Designing a minibinder against bacterial ribosomal protein uL22

The target, large ribosomal subunit protein uL22: MEVVAKAKYLRISPRKVNRVLAVIRNKEVSVSMNILKLLPHAAARVVLKTLKSAVANAKNNADLTVGNLVISQAIVGEGLRMKRFQPMARGSAGAILKRTSNITIAVKSREVK

The starting design: SEFELMMSYIRLYFRLMDEKDRLDDAGFHKEAKIVLEMAKIMPDKFVPLFIKVQKEMKEEKLRNQ

This is the structural model for those sequences.
């Protein structure tokens, strides 16, 4: 059973997030959390926060412990573009598209079954 | 030390990923893929070192209690 957490609309480059996610993909959760704490990058903090959320969801839903969890998905995508329309001030109207990153982290038990 | 070796692999990983992105942005996609494959090796090196270092730090903490 996979337990998922998502972080949406992050103002961090998908490239920077993905290189951090690649470090922890398919690794044990406890090891991954501690590695992320050592990394100085802003993307590592966001990934760690999202991973902590997935762990909390696993504890709440399945009474799982950190020692039994592995990261089964660690995915970043370009988030939904946020359309912002400028007011009709200054004689023009236009859409301003702000790109965001969406992080999906899934954890599952190492159980043999 | 194993900690310093671990940190060296971590730093190298991020440097390689920066170079891969630079090459992709410049249109050198084949070269970027080669650099990406090199970068993918680094976690296989530093994750085992981290586990060892973390175990040693935990043991030292217990001895100092």
């Amino acid at each position: 059973m996979e337990v998922v957490a998502k972080a949406k609309y992050l103002r961090i480059s998908p490239r920077k997030v993905n290189r951090v996610l690649a470090v922890i993909r398919n690794k044990e959760v406890s090891v991954s959390m501690n590695i992320l704490k050592l990394l100085p990058h802003a993307a590592a903090r966001v990934v760690l926060k999202t991973l902590k959320s997935a762990v909390a969801n696993a504890k709440n839903n399945a009474d799982l412990t950190v020692g039994n969890l592995v990261i089964s998905q660690a995915i970043v995508g370009e988030g939904l573009r946020m359309k912002r329309f400028q007011p009709m001030a200054r004689g023009s109207a236009g859409a301003i598209l702000k790109r965001t990153s969406n992080i999906t982290i899934a954890v599952k038990s190492r159980e043999v079954k | 030390s194993e900690f310093e070796l671990m940190m060296s692999y971590i730093r190298l990983y991020f440097r390689l990923m920066d170079e891969k992105d630079r090459l992709d942005d410049a249109g050198f996609h084949k070269e970027a893929k080669i650099v990406l494959e090199m970068a993918k090796i680094m976690p296989d090196k530093f994750v085992p070192l981290f586990i060892k270092v973390q175990k040693e730090m935990k043991e030292e903490k217990l001895r100092n209690q």

All structures and binding effects here are computed, and none is measured.

1. The first trial is F14Y/F46L. On binder helix 1, F14 lies against the target's R19, V20, L39 and H41; on helix 2, F46 touches target V23. The pair leaves the binder's predicted hold looser than that of the starting design, which remains the parent. No reliable pose emerges, so we cannot tell whether the added hydroxyl or the smaller side chain is responsible.

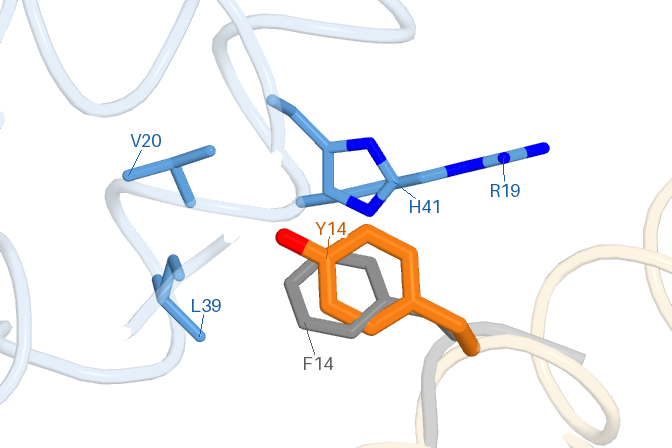
F14Y beside target R19, V20, L39 and H41, with the old side chain gray, the new one orange and target residues blue. Only one of the repeated predictions is pictured each time, with dashes for its possible hydrogen bonds; some don't hold up in repeat predictions, and the text doesn't count them.

2. In D24E/P43L, D24 on helix 1 only grazes target R15, and P43 on helix 2 only grazes target V23. The computed verdict is a large gain, and this design becomes the parent. E24 remains marginal, but L43 now rests on V23, while F46 moves from V23 to target I35 and M7 reaches target L38. Leucine suits a nonpolar patch and favors a helix more than proline does, so it is the likelier cause, though neither change is tested alone.

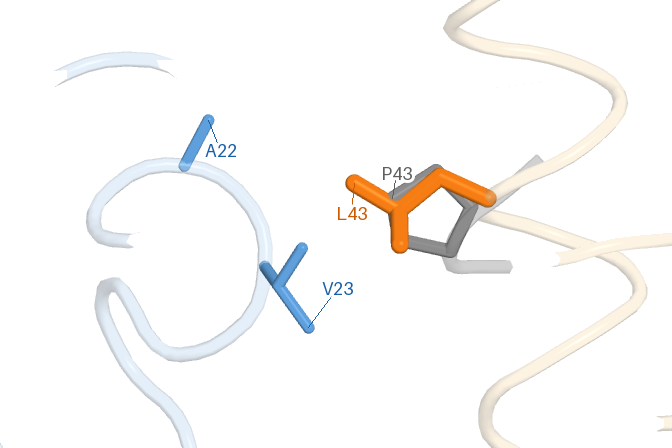
P43L with target A22 and V23.

3. M7L/Y13F/F14W/D21L alters helix 1. M7 touches target L38, Y13 hydrogen-bonds to the backbone of target R19, F14 sits by target V20 and L39, and D21 forms salt bridges with target R15 and R19. Swap these in and the binder is predicted to end up much weaker, with no dependable pose. Removing both the hydroxyl and the carboxylate plausibly strips away polar anchors.

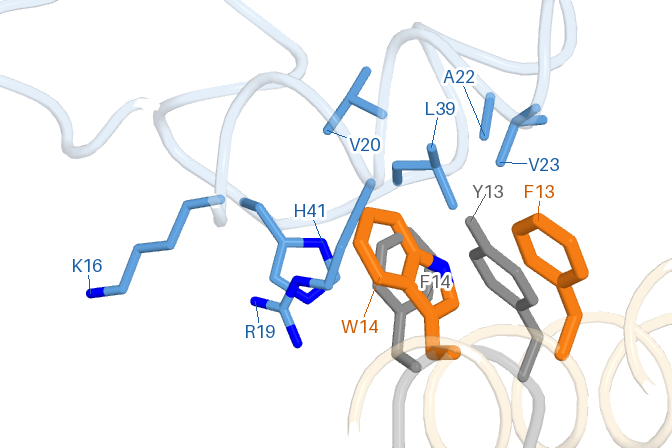
F14W and Y13F among target K16, R19, V20, A22, V23, L39 and H41.

4. Next is M7A/D21I/L43F/F50W. M7 meets target L38, D21 the two target arginines, L43 target V23, and F50, on helix 2, the helical target residues N34, I35 and L38. Relative to the parent, the variant is expected to bind far worse. Its placement is uncertain, but isoleucine cannot form salt bridges, and the larger rings may be hard to accommodate.

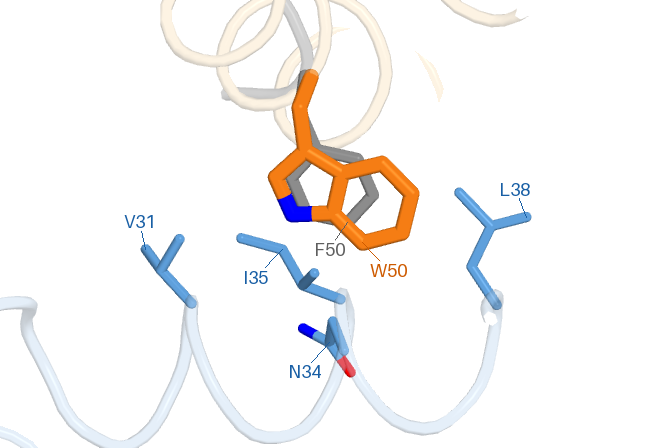
F50W laid onto the parent's pose, with target V31, N34, I35 and L38.

5. D18Y/F46W/F50W/Q54W installs large aromatics. D18 forms a salt bridge with target R19, F46 and F50 share target I35 and L38, and Q54 on helix 2 hydrogen-bonds to target N34. The prediction is that binding weakens greatly. All the new rings touch the target, W46 reaching V23 and W50 reaching V31, but the salt bridge and hydrogen bond vanish, and I51 leaves V31. Extra bulk apparently does not make a better fit.

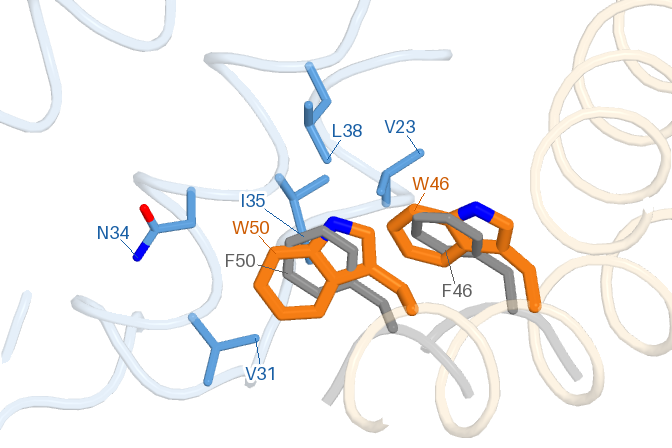
F50W and F46W with target V23, V31, N34, I35 and L38.

6. D18R/D21E/E24L/Q54F changes the acids facing target R15 and R19, along with the glutamine bonded to target N34. It leaves the modelled hold far looser. The binder adopts a different pose, in which R18, E21 and L24 have no lasting contact and F54 lies on target H41. An arginine facing R19 probably repels it, and keeping the negative charge at position 21 does not rescue the set.

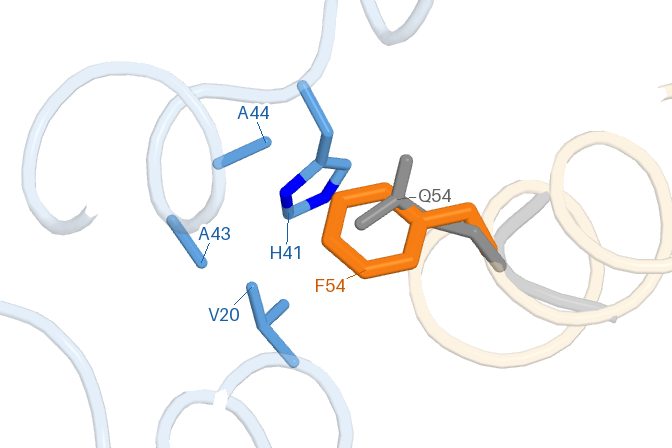
Q54F with the old binder laid onto the new pose, near target V20, H41, A43 and A44.

7. In L43K/F50Y, L43 covers target V23 and F50 lies against target N34, I35 and L38. The predicted verdict is a large loss. K43 touches target A22 and V23, and Y50 trades N34 for target V31. M7, I51 and Q54 lose packing, and the binder's K20 comes near the like-charged target R19. Adding polar groups to a largely nonpolar contact seems to unsettle the wider interface.

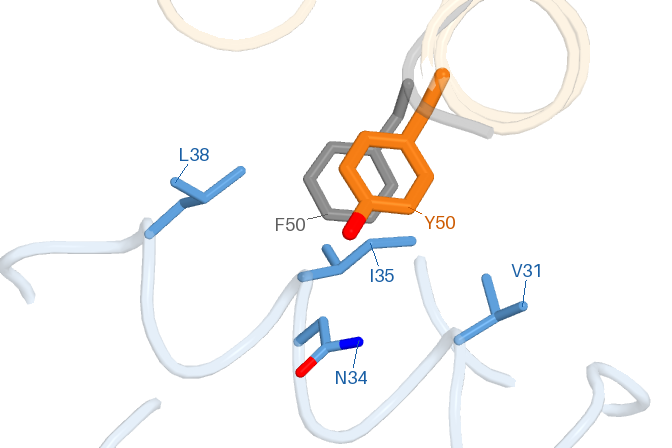
F50Y with target V31, N34, I35 and L38.

8. F14W/D18L/D25V/I51M replaces the ring by target V20 and L39, the acids paired with target R19 and R15, and the helix 2 isoleucine on target V31. With these swaps the binder is computed to be much weaker. L18 and M51 keep touching their partners, but W14 loses L39 and both salt bridges go. A poorer ring fit and reduced charge complementarity may both contribute.

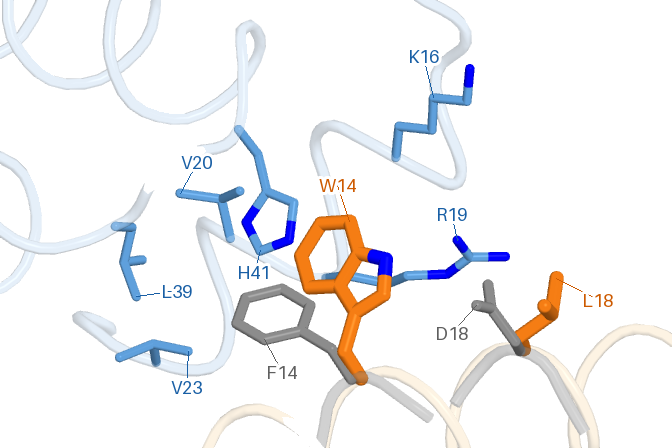
F14W and D18L with target K16, R19, V20, V23, L39 and H41.

9. Y13F/F14I/D21T/E24D changes three residues that meet target R19, plus E24 at the fringe of target R15. Relative to the parent, it is predicted to bind far worse. No trustworthy pose is found, perhaps because R19 is deprived of a hydrogen bond, an aromatic neighbor and a countercharge at once.

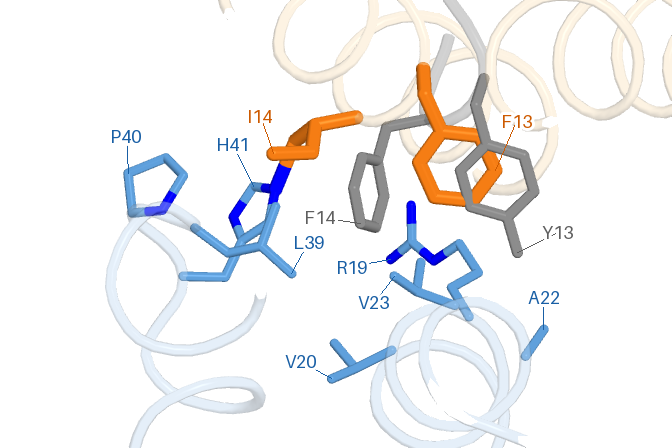
F14I and Y13F with target R19, V20, A22, V23, L39, P40 and H41.

10. L12E/L36K puts charges on helices 1 and 2, replacing leucines that have no lasting contact with the target. The expectation is that binding stays about the same, and the parent is kept. The new residues also stay clear of the target, which probably explains the tolerance. Elsewhere E24 gains a salt bridge with target R15, without evident benefit.

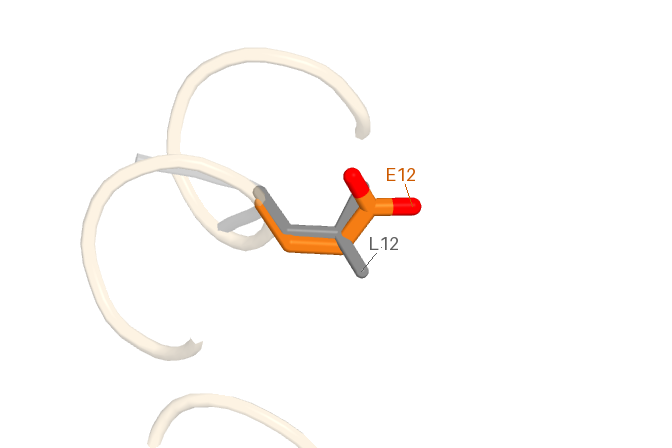
L12E, with no target residue close enough to draw.

11. In Y13R/E24K/F50L/Q54D, Y13 meets target R19 and V23, E24 skims target R15, F50 spans target N34, I35 and L38, and Q54 bonds to N34. The set leaves the predicted hold far looser. R13 keeps only V23, L50 keeps only I35, K24 makes no lasting contact and D54 hardly reaches N34. The smaller helix 2 side chains likely fall short, while the new positive charges suit an arginine-bearing surface poorly.

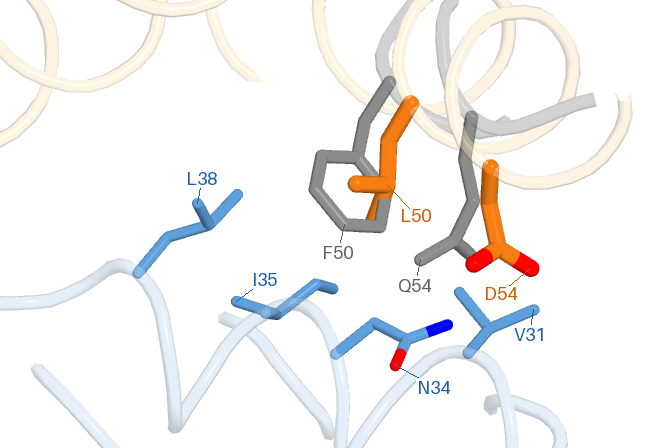
F50L and Q54D with target V31, N34, I35 and L38.

12. M6W/F14G/D21T/F50M alters M6, which just brushes target L38 from helix 1, together with F14 by target V20 and L39, D21 by the target arginines, and F50 on target I35 and L38. The computed verdict is a large loss, with no credible pose. Glycine removes the side chain and tends to destabilize a helix, though the lost acid and the lost ring at position 50 could matter as much.

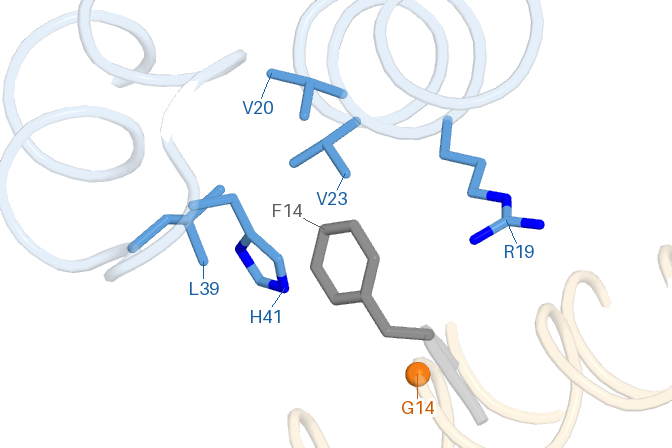
F14G laid onto the parent's pose, with target R19, V20, V23, L39 and H41.

13. F14H/M17A changes neighbors on helix 1. Both touch target R19, and F14 also reaches target V20, L39 and H41. Make the swap and the binder is expected to end up far weaker. A17 still touches R19, but H14 retains only H41. This suggests that a smaller, polar ring cannot replace phenylalanine against valine and leucine, although trimming methionine may add to the cost.

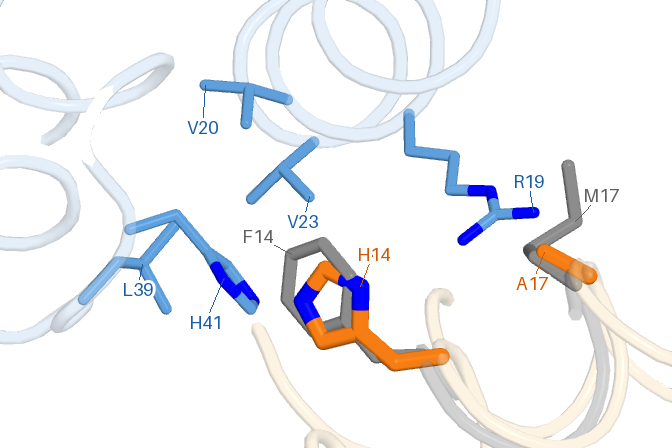
F14H and M17A with target R19, V20, V23, L39 and H41.

14. F14Y/D21N/D25K/I51V involves the ring by target V20 and L39, both acids paired with target R15, and the contact with target V31. Relative to the parent, predicted binding is far worse, and the pose is unresolved. Neutralizing one acid and reversing the other should disfavor R15, and F14Y also featured in the loss of trial 1.

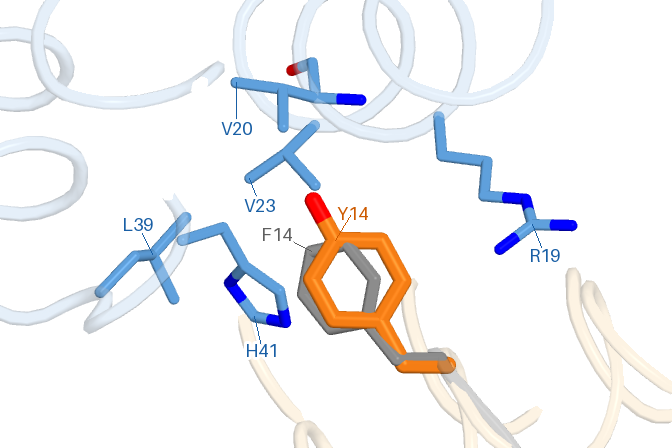
F14Y laid onto the parent's pose, with target R19, V20, V23, L39 and H41.

15. In M6Y/D18T/E24D/I51L, M6 and E24 lightly touch target L38 and R15, D18 pairs with target R19, and I51 rests on target V31. The prediction is that binding is roughly unchanged, so the parent stays. Y6 settles on L38, T18 hydrogen-bonds to R19 and L51 keeps V31, while D24 loses contact and Q54 packs less against target N34. The salt bridge at position 18 appears dispensable, unless other changes offset its loss.

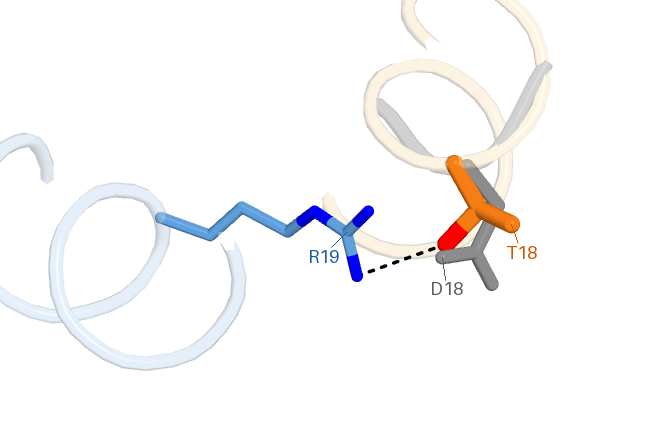
D18T with target R19.

16. L12E/M17Q/D18F/E19L lies wholly on helix 1. The binder's L12 and E19 make no lasting target contact, while M17 and D18 touch target R19, D18 through a salt bridge. The set leaves the predicted hold tighter and becomes the parent. Q17 and F18 both lie against R19, and E12 and L19 remain off the interface. An aromatic face can suit arginine, but tyrosine at position 18 was part of a loss in trial 5, and the contacts do not single out a cause.

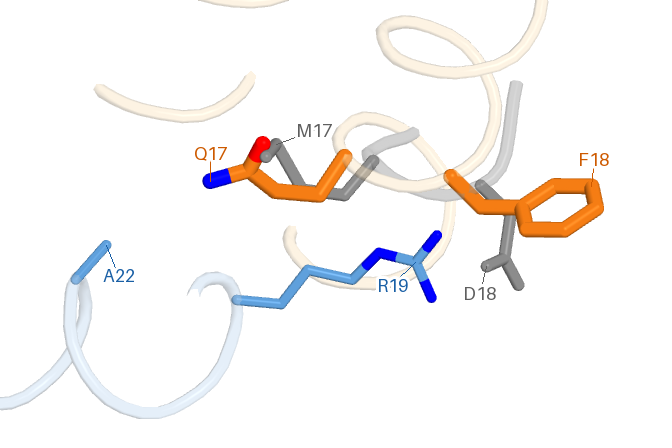
M17Q and D18F with target R19 and A22.

17. In Y13F/F14L/R22M/F46Q, Y13 bonds to the backbone of target R19, F14 meets target R19, V20, L39 and H41, R22 on helix 1 sits near the like-charged target R15, and F46 covers target I35 and L38. The modelled verdict is a large loss. The pose shifts: F13 lacks the hydrogen bond, L14 loses V20 and H41, Q46 bonds to target K27 instead, and M7, L43 and V47 lose their contacts. Any relief of repulsion at position 22 seems outweighed.

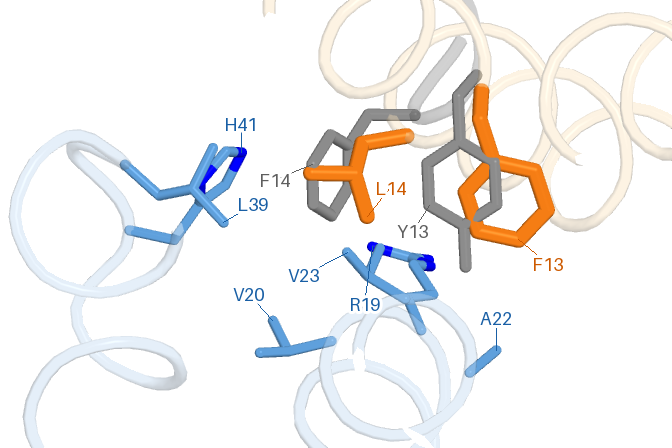
F14L and Y13F with target R19, V20, A22, V23, L39 and H41.

The best design is that of trial 16, which carries D24E/P43L and L12E/M17Q/D18F/E19L. It has a confidently modelled interface and is predicted to bind far better than the start.

Its sequence: SEFELMMSYIREYFRLQFLKDRLEDAGFHKEAKIVLEMAKIMLDKFVPLFIKVQKEMKEEKLRNQ

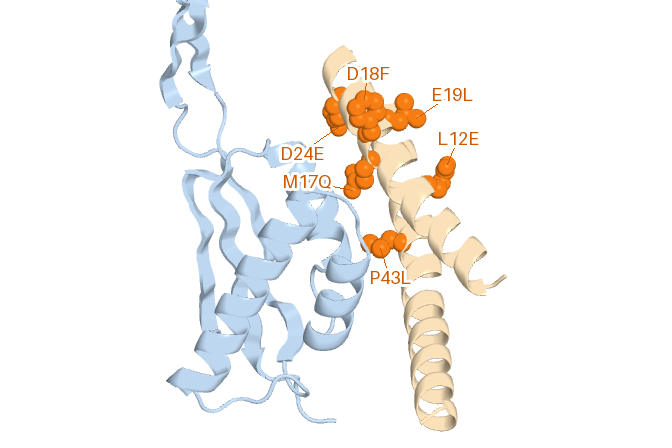
The final complex, with the target pale blue, the binder pale orange and side chains that differ from the start as orange spheres.

The predictions favor a binder that pairs acids with the target's arginines and closely fits the nonpolar surface nearby. On helix 1, D21 and D25 answer target R15, with D21 also reaching R19. Y13 supplies a hydroxyl for the backbone of R19, and F14 fits among target R19, V20, L39 and H41. On helix 2, the preference is for leucine at 43 on target V23, phenylalanines at 46 and 50 on target I35 and L38, an aliphatic residue at 51 on target V31, and glutamine at 54 bonded to target N34.

Positions 12, 17, 18 and 24 look more flexible, and 18 need not be acidic. The predictions disfavor positive charge facing the target's arginines, loss of the acid at 21 or 25, and larger, smaller or more polar replacements for the phenylalanines at 14, 46 and 50. Since every trial combines changes, these preferences for individual positions remain inferences.